# Fitting an antibody to a strand of aromatic and charged residues

The site on this cyclic nucleotide-binding domain-containing protein from Alphaproteobacteria poses a mixed chemical problem. Phenylalanines share a strand with a lysine and an aspartate, so a binder must cover greasy rings while leaving nearby charges either paired or in water.

Target: MADKETESWLKFDFFPAGTELIVQGRQAGGSFMVLKEGEVEVLRDGKFVSTIKQPGAIFGEMSVLLERPHSATVRAVTDVQLYVINDALAVLEAHPSWLLQIARLLAQRVNTTTAQLVALKSREAEEDDVLVLPTNVFSSWADPQI

Starting antibody Fv: VH: QVQLQESGPGLVKPSETLSLTCTVSGFSDDLQRYHWVRQAPGKGLEWLGVIVNTGTTVYNTPFTSRLTISVDTSKNQFSLKLSSVTAADTAVYYCARFDLKALAHWGQGTLVTVSS VL: EIVLTQSPDFQSVTPKEKVTITCRASQSVKDYLHWYQQKPDQSPKLLIKHASELVSGIPSRFSGSGSGTDFTLTINSLEAEDAATYYCQQMKSAPLTFGQGTKLEIK

Here is the predicted structure of the unmutated complex.
């Protein structure tokens, strides 16, 4: 009885290498995933963004939390073992410790993104004492008009 | 609850294409994955491949040149086509769905005989 | 690919006896190993998932153990209805593979 009820919102899953687990632009269905084993890559507009292989990494939570279509594609690089959390908002509201863990992971992503941004600005300063940043760096990041 | 049902011709001539459809009911998950498995008479189980309802397919190595698995998400159906069949492809063909860490849901199976 | 080798291929057993079936993997599958029962003219039925987790509704006389490369399915007191072929199956990596099967008959 209890195992069935627990398993209705929590499913363990296996996906072969090459599987698109999340497709950019597809409507979120109220689920997110937690990596147990393997490696995935994140792509946005066809461009590689990052590789994730840390056990416990979470995907699809942003679309659930923001109630928006997926902003990136997540594809298995290797065979993966993962957990799928259905009814995710209800589950998170019932498990505050899970919310805290997600908040920590999101904070880590912000920190990593900020470090990457700082590295780009540091490279720009080192390359040009008085000249402007390369236009393609800004176009890929914030302003496509250049 | 969850039900899978295979359908298609039971007899196929050598060198032709074997074509089967699996109809699935009782599931509403975002990400669905469907497997094909076959069993030659008196033999063991052989995994053929999987399709995810996003369209991604992975095939067992001996079948990569002959096997096509496709899905129609609007009808909750997925299909198997195996080209250039021989007598070695005579088997009971099962569709199966992953759930609860394993292949928990199986169709009843359909025998396909390849006969010249 | 990961090869699963079951032992024995065939066993004739007396009701009430303890039956042990082994499955050996050619490389580690951790605990991503499952056991299925298949009766004549029937589809496979999942018994044990993740090496040792008994599926709801399966009799408690069935148990599984092992990890890595060596796994065991045990039937503690065989019933006549347990006459079937048993398959192990790994889900650690594609291609998914099955053992060759162990056929149990009642003597």
């Amino acid at each position: 009885m209890a195992d069935k009820e627990t398993e209705s919102w929590l499913k363990f899953d296996f996906f072969p290498a090459g599987t698109e687990l999340i497709v950019q632009g597809r409507q979120a269905g109220g689920s997110f995933m937690v990596l147990k084993e393997g490696e995935v890559e994140v792509l946005r507009d066809g461009k590689f963004v990052s590789t994730i292989k840390q056990p416990g990494a979470i995907f699809g939570e942003m679309s659930v939390l923001l109630e928006r279509p997926h902003s990136a594609t997540v594809r298995a690089v290797t065979d993966v073992q993962l957990y799928v959390i259905n009814d995710a908002l209800a589950v998170l509201e019932a498990h505050p410790s899970w919310l805290l863990q997600i908040a920590r992971l999101l904070a880590q992503r912000v920190n990593t993104t900020t470090a990457q941004l700082v590295a780009l600005k540091s490279r720009e300063a080192e390359e040009d004492d008085v000249l402007v940043l390369p236009t393609n760096v800004f176009s890929s990041w914030a302003d496509p008009q250049i | 609850q969850v039900q899978l049902q295979e359908s298609g011709p039971g007899l196929v001539k050598p060198s032709e294409t074997l074509s089967l459809t699996c109809t699935v009911s009782g599931f509403s998950d975002d990400l669905q994955r469907y497997h094909w498995v076959r069993q030659a008479p008196g033999k063991g189980l052989e995994w053929l491949g999987v399709i995810v309802n996003t369209g991604t397919t992975v095939y067992n190595t001996p079948f990569t040149s002959r096997l096509t698995i496709s899905v129609d998400t609007s009808k909750n159906q997925f299909s198997l086509k195996l080209s250039s069949v021989t007598a070695a492809d005579t088997a009971v063909y099962y569709c199966a769905r992953f759930d609860l860490k394993a292949l928990a849901h199986w169709g009843q199976g359909t025998l396909v005989t390849v006969s010249s | 690919e990961i090869v699963l080798t079951q032992s024995p291929d065939f066993q004739s057993v007396t009701p009430k006896e303890k039956v042990t079936i082994t499955c050996r993997a050619s490389q580690s599958v951790k605990d991503y190993l499952h056991w299925y029962q298949q009766k004549p003219d029937q589809s496979p039925k999942l018994l044990i998932k993740h090496a040792s987790e008994l599926v709801s509704g399966i009799p408690s006389r069935f148990s599984g153990s092992g990890s890595g490369t060596d796994f065991t399915l045990t039937i503690n007191s065989l019933e006549a209805e347990d006459a079937a072929t048993y398959y192990c199956q790994q889900m650690k990596s594609a291609p998914l593979t099955f053992g060759q099967g162990t056929k149990l008959e009642i003597k």

The structures here are computed, as is every verdict on binding, with nothing measured in a lab. Antibody residues are marked HC (heavy chain) or LC (light chain), and unmarked residues belong to the target. Numbering runs sequentially along each chain rather than following an antibody scheme.

At the start, both chains meet the strand from Lys11 to Phe15. The heavy chain also covers the following loop, while the light chain reaches Glu37, Asp79 and Gln81. Each trial is built on the baseline, the best design so far, and compared with it.

## CDR-H3 and CDR-L3 along the strand

Trial 1, HC K101G, gives a far better predicted binder. HC Lys101 rests against Phe12, whereas the glycine makes a backbone hydrogen bond to Asp13. Elsewhere, HC Arg33 gains a hydrogen bond to the Phe14 backbone, HC Leu31 reaches Leu21 and HC Val52 meets Pro16, while HC Thr54 leaves Glu20 and Val23. Removing the long side chain probably lets the antibody settle closer to the strand. This variant becomes the baseline.

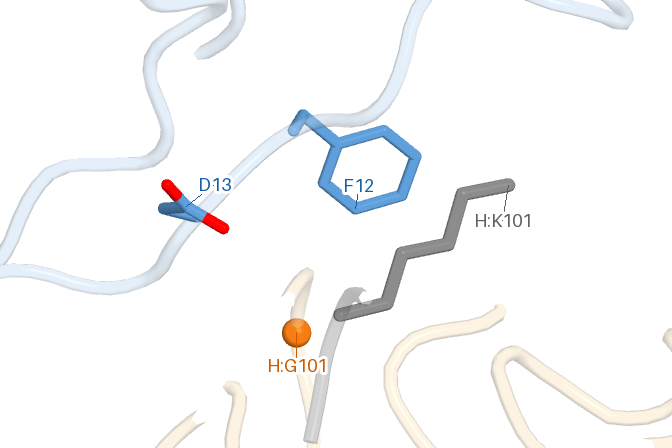
HC K101G beside target Phe12 and Asp13, with the old side chain in gray, the new residue in orange and the target in blue. These views use one predicted model apiece and draw its polar contacts as dashes; the description keeps to bonds found in a majority of the models.

Trial 2 pairs HC D99K/LC A94Y and is inferior by the score. HC Asp99 only grazes Asp13, and the lysine finds no lasting partner. LC Tyr94 keeps the alanine's backbone hydrogen bond to Asp79, adds one to the Phe14 backbone and spreads over Phe14, Phe15 and Pro16. HC Val50 loses Pro16, so the ring may gain its contacts at a neighbor's expense, though either swap could be responsible.

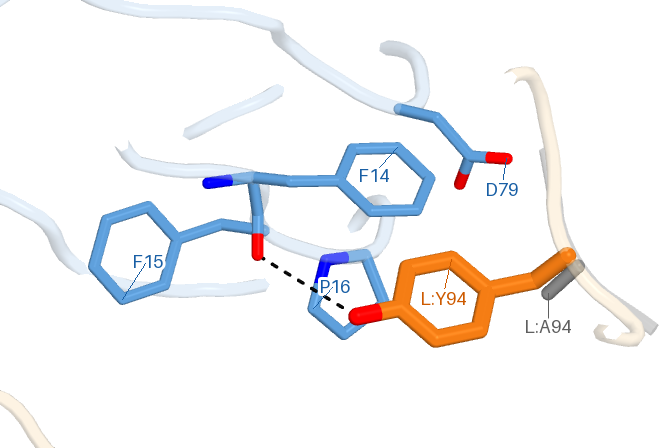
LC A94Y with target Phe14, Phe15, Pro16 and Asp79.

## The patch around Phe15 and Leu21

In trial 3, HC L31F/LC A94N is strongly disfavored by the calculation. HC Phe31 retains the leucine's contacts with Phe15 and Leu21 and extends to Met33 and Val84. LC Asn94 keeps the bond to Asp79 and touches Pro16. However, HC Arg33 loses the Phe14 backbone, HC Val52 loses Pro16 and HC Thr56 loses Gly18, suggesting that the added bulk disturbs the wider fit.

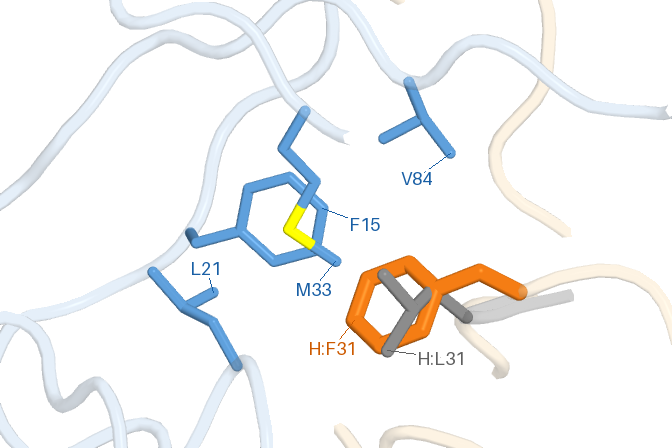
HC L31F among target Phe15, Leu21, Met33 and Val84, with the old binder laid onto the new pose.

Trial 4, HC L31N/LC Y32M, is far less likely to bind, by the model. No reliable pose emerges, leaving only the old contacts to reason from. Asparagine puts a polar amide where leucine covers Phe15 and Leu21. Methionine removes a tyrosine that lies against Phe12 and Gln81 and hydrogen bonds to Lys36 and Glu37. Either loss could be costly.

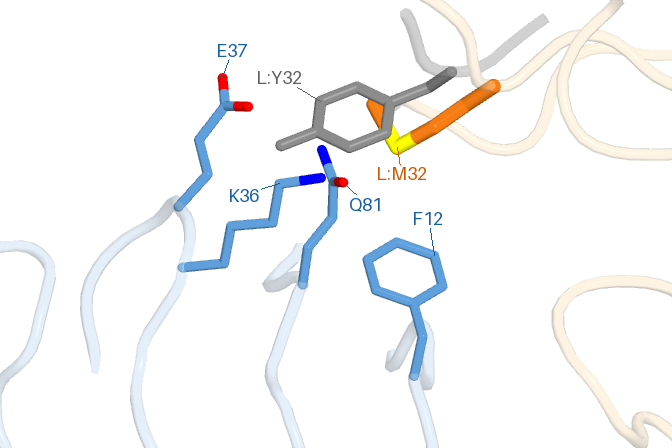
LC Y32M with target Phe12, Lys36, Glu37 and Gln81.

## Around Phe12 and Asp79

Trial 5 tests LC Y32F/H50Q, a much poorer predicted binder. Both new residues still touch Phe12, and LC Phe32 also contacts Lys36 and Gln81. Without the hydroxyl, though, the hydrogen bonds to Lys36 and Glu37 disappear, and some heavy-chain contacts go too. The missing hydroxyl is a plausible cause, but its effect is not separated from that of replacing the histidine.

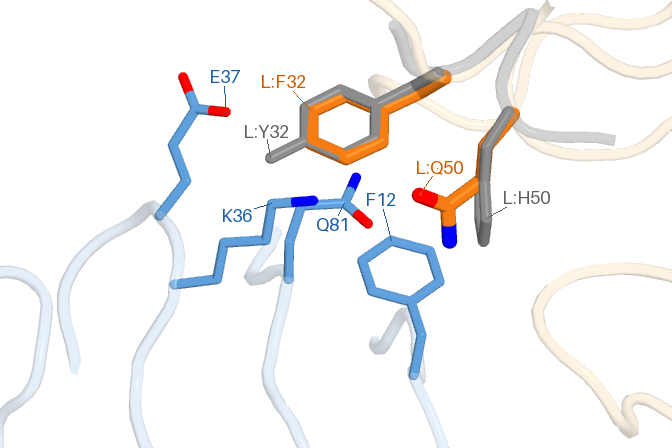
LC Y32F/H50Q beside target Phe12, Lys36, Glu37 and Gln81.

LC A94K, in trial 6, is predicted to destabilize the complex severely. The alanine bonds to Asp79 through its backbone, and a lysine might seem a natural partner for that acid. Yet the model cannot place the variant with confidence. A long, charged side chain may simply not fit at this point in CDR-L3.

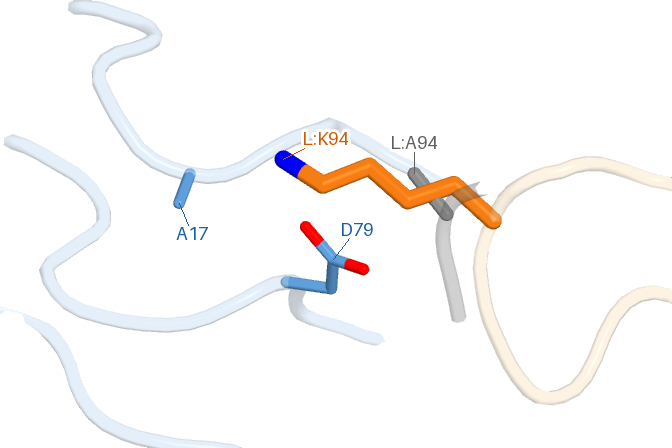
LC A94K near target Ala17 and Asp79.

The calculation disfavors trial 7, HC L100R/LC H50L. HC Leu100 leans on Lys11 and makes a backbone hydrogen bond to Asp13, whereas the arginine only brushes Glu5 and Phe12. LC Leu50 touches Phe12, as the histidine does. The contacts point toward a loosened CDR-H3, although they cannot rule out a cost from the light-chain swap.

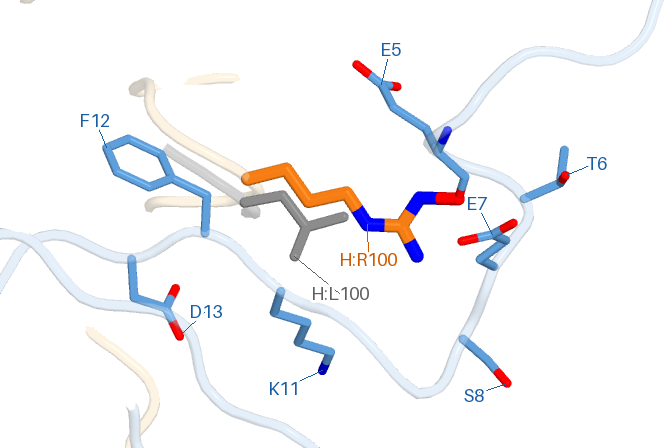
HC L100R with target residues including Glu5, Lys11, Phe12 and Asp13.

Trial 8, LC S93T, is about level with the baseline by the score. The serine has only glancing contact with Phe14 and Asp79, and the threonine with Asp79 alone. An extra methyl group seems to matter little at so peripheral a position, and the serine stays.

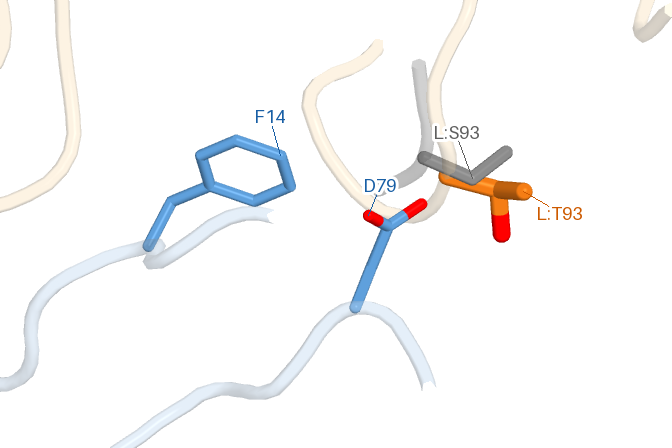
LC S93T near target Phe14 and Asp79.

## Polar contacts at Asp13, Lys36 and Glu37

With HC R33F/LC L96I, trial 9 is far inferior by the score. In the baseline, HC Arg33 forms a salt bridge with Asp13, bonds to the Phe14 backbone and lies against Phe15, while LC Leu96 touches Phe14. Phenylalanine cannot supply those polar interactions, and isoleucine branches closer to the backbone than leucine. Either change might spoil the fit, and there is no dependable pose to inspect.

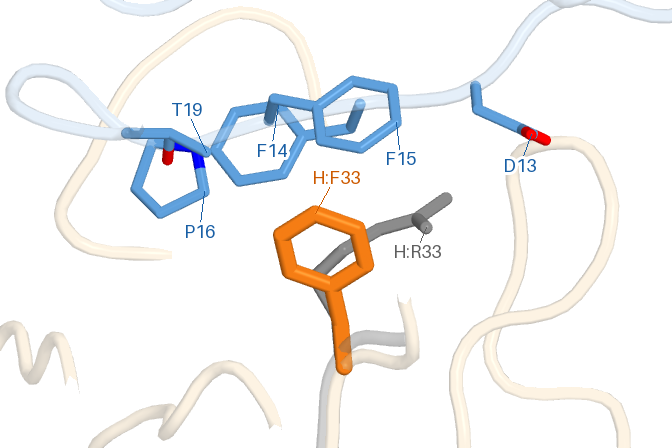
HC R33F laid onto the earlier design's pose, with target Asp13, Phe14, Phe15, Pro16 and Thr19.

Trial 10, LC Y32V, makes the antibody much less likely to bind, by the model. Its placement becomes uncertain. Valine is probably too short to replace the ring against Phe12 and Gln81, and its side chain cannot hydrogen bond to Lys36 or Glu37.

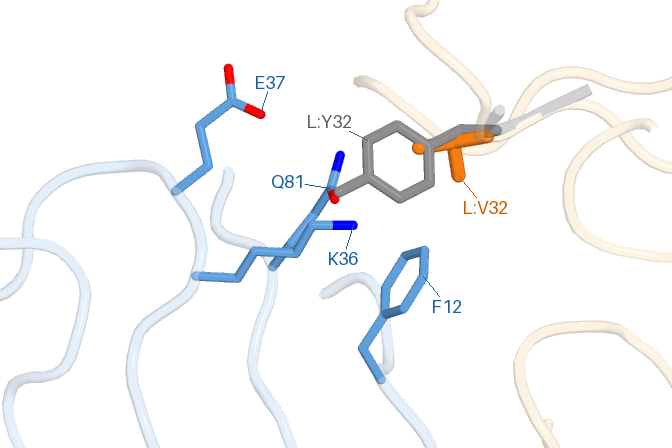
LC Y32V with target Phe12, Lys36, Glu37 and Gln81.

In trial 11, LC Y32K is heavily disfavored by the calculation, again without a trustworthy pose. Lysine could in principle pair with Glu37, but it would also bring positive charge near Lys36 and give up the flat ring that meets Phe12.

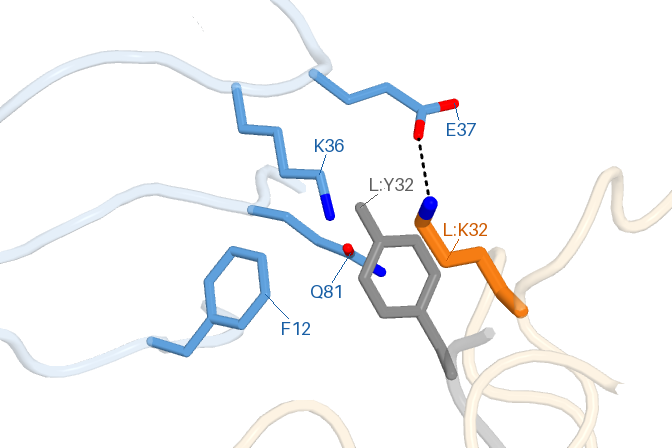
LC Y32K alongside target Phe12, Lys36, Glu37 and Gln81.

Trial 12 combines LC Y32F/S93T and yields a far poorer predicted binder, with no settled pose. Because LC S93T alone makes little difference, the likely cause is the loss of the tyrosine hydroxyl that bonds to Lys36 and Glu37. An aromatic ring by itself appears insufficient here.

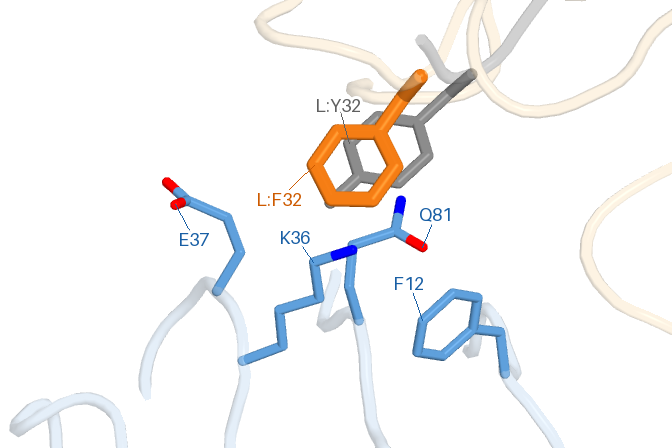
LC Y32F with target Phe12, Lys36, Glu37 and Gln81.

## CDR-H2 and the loop beyond Pro16

HC T56S, in trial 13, is predicted to destabilize the complex. Threonine rests on Gly18 and Thr19, while serine keeps Thr19, drops Gly18 and bonds to the Glu20 backbone. HC Thr54 returns to Glu20 and Val23, but the contacts gained in trial 1 with Phe14, Pro16 and Leu21 are lost. The threonine's methyl group may help hold the heavy chain in its preferred position.

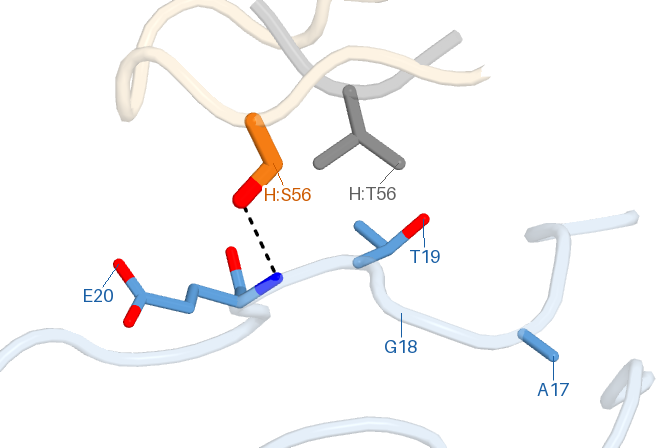
HC T56S beside target Ala17, Gly18, Thr19 and Glu20.

## The heavy chain facing Phe12 to Phe14

Trial 14, HC G101R, is inferior by the score. Like the original lysine, arginine lies against Phe12 and lacks the backbone hydrogen bond to Asp13. The pose shifts, and both HC Arg33 and HC Phe98 lose contacts with Phe14. This fits the idea that a long side chain here props the antibody away from the strand.

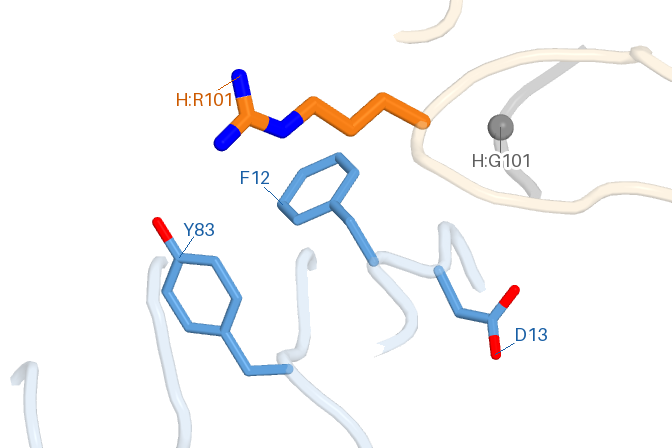
HC G101R with target Phe12, Asp13 and Tyr83.

Trial 15, HC F98G, is favored by the calculation. The phenylalanine presses against Asp13 and Phe14, whereas glycine scarcely reaches Asp13. HC Val58 also loses Pro16, HC Leu100 loses Lys11, and HC Asp99 comes close to the like charge of Asp13. These contacts do not explain the gain, though glycine may let CDR-H3 relax along the strand. The swap joins HC K101G in the baseline.

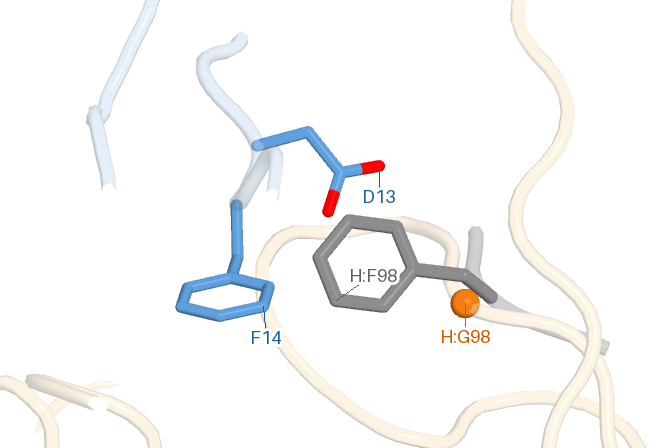
HC F98G beside target Asp13 and Phe14.

In trial 16, HC G101D is predicted to destabilize the complex greatly. Aspartate preserves the glycine's main-chain hydrogen bonds to the Phe12 backbone and to Asp13, and it adds packing against Phe12. LC Lys92 even gains a salt bridge with Glu37. The likely costs are crowding and another negative charge near Asp13, although the contacts alone show no such penalty.

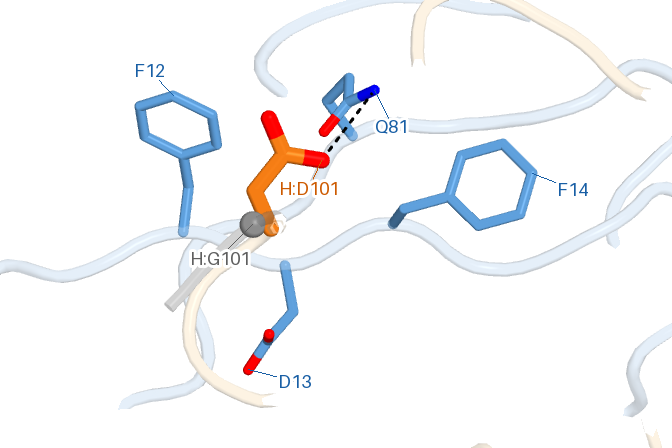
HC G101D with target Phe12, Asp13, Phe14 and Gln81.

Trial 17, HC R33N/LC E53K, is superior by the score. HC Asn33 replaces the arginine's salt bridge to Asp13 with a hydrogen bond and keeps the bond to the Phe14 backbone. HC Asp30 now pairs with Lys11, HC Val52 reaches Phe15 and HC Val58 regains Pro16. In exchange, CDR-H3 loses its backbone bonds to Asp13, and LC Tyr32 leaves Phe12. LC position 53 has no steady target contact before or after. The compact amide may fit better, but a longer-range effect of the charge reversal is also possible. Both swaps are kept.

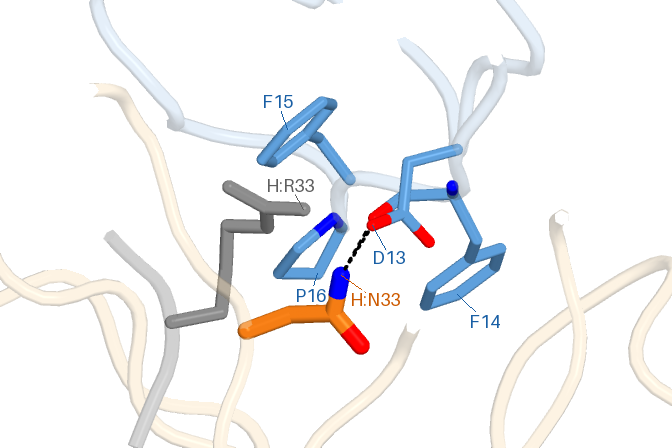
HC R33N with target Asp13, Phe14, Phe15 and Pro16.

## The interface as a whole

The best design carries HC R33N/F98G/K101G and LC E53K, and it is a far better predicted binder than the start.

Final antibody Fv: VH: QVQLQESGPGLVKPSETLSLTCTVSGFSDDLQNYHWVRQAPGKGLEWLGVIVNTGTTVYNTPFTSRLTISVDTSKNQFSLKLSSVTAADTAVYYCARGDLGALAHWGQGTLVTVSS VL: EIVLTQSPDFQSVTPKEKVTITCRASQSVKDYLHWYQQKPDQSPKLLIKHASKLVSGIPSRFSGSGSGTDFTLTINSLEAEDAATYYCQQMKSAPLTFGQGTKLEIK

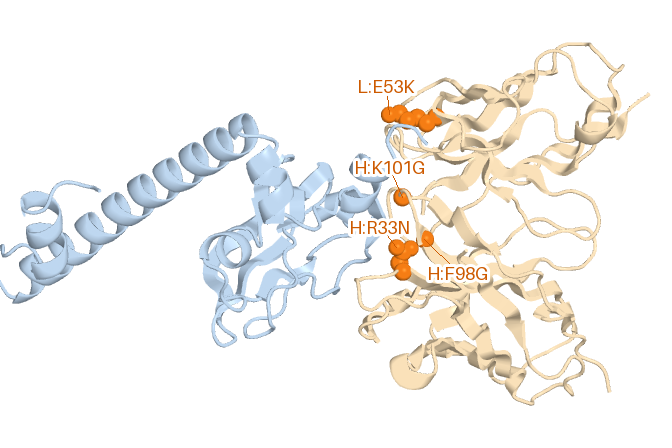
The whole final complex, with the target in pale blue, the binder in pale orange and the side chains that differ from the start as orange spheres.

The predictions favor a CDR-H3 that meets the strand with its main chain. Glycine is preferred at HC 98 and HC 101, and both HC Leu100 and HC Gly101 hydrogen bond to the Phe12 backbone. Beside them, HC 33 appears to need a polar side chain that can bond to Asp13 and the Phe14 backbone, but it need not be charged.

On the light chain, the clearest preference is for LC Tyr32, which offers both a ring and a hydroxyl to the patch around Lys36, Glu37 and Gln81. LC Lys30 pairs with Glu37, LC His50 covers Phe12, and small LC Ala94 presents its backbone to Asp79. Modest side chains cover the remaining nonpolar surface: LC Met91 and LC Leu96 on Phe14, HC Leu31 on Phe15 and Leu21, the CDR-H2 valines around Pro16, and HC Thr56 on Gly18 and Thr19.

The calculations argue against replacing LC Tyr32, trimming HC Thr56, or putting long or charged side chains at HC 101 or LC 94. At this site, added contacts often accompany poorer predicted binding, so each swap is best judged by how the whole antibody sits afterward.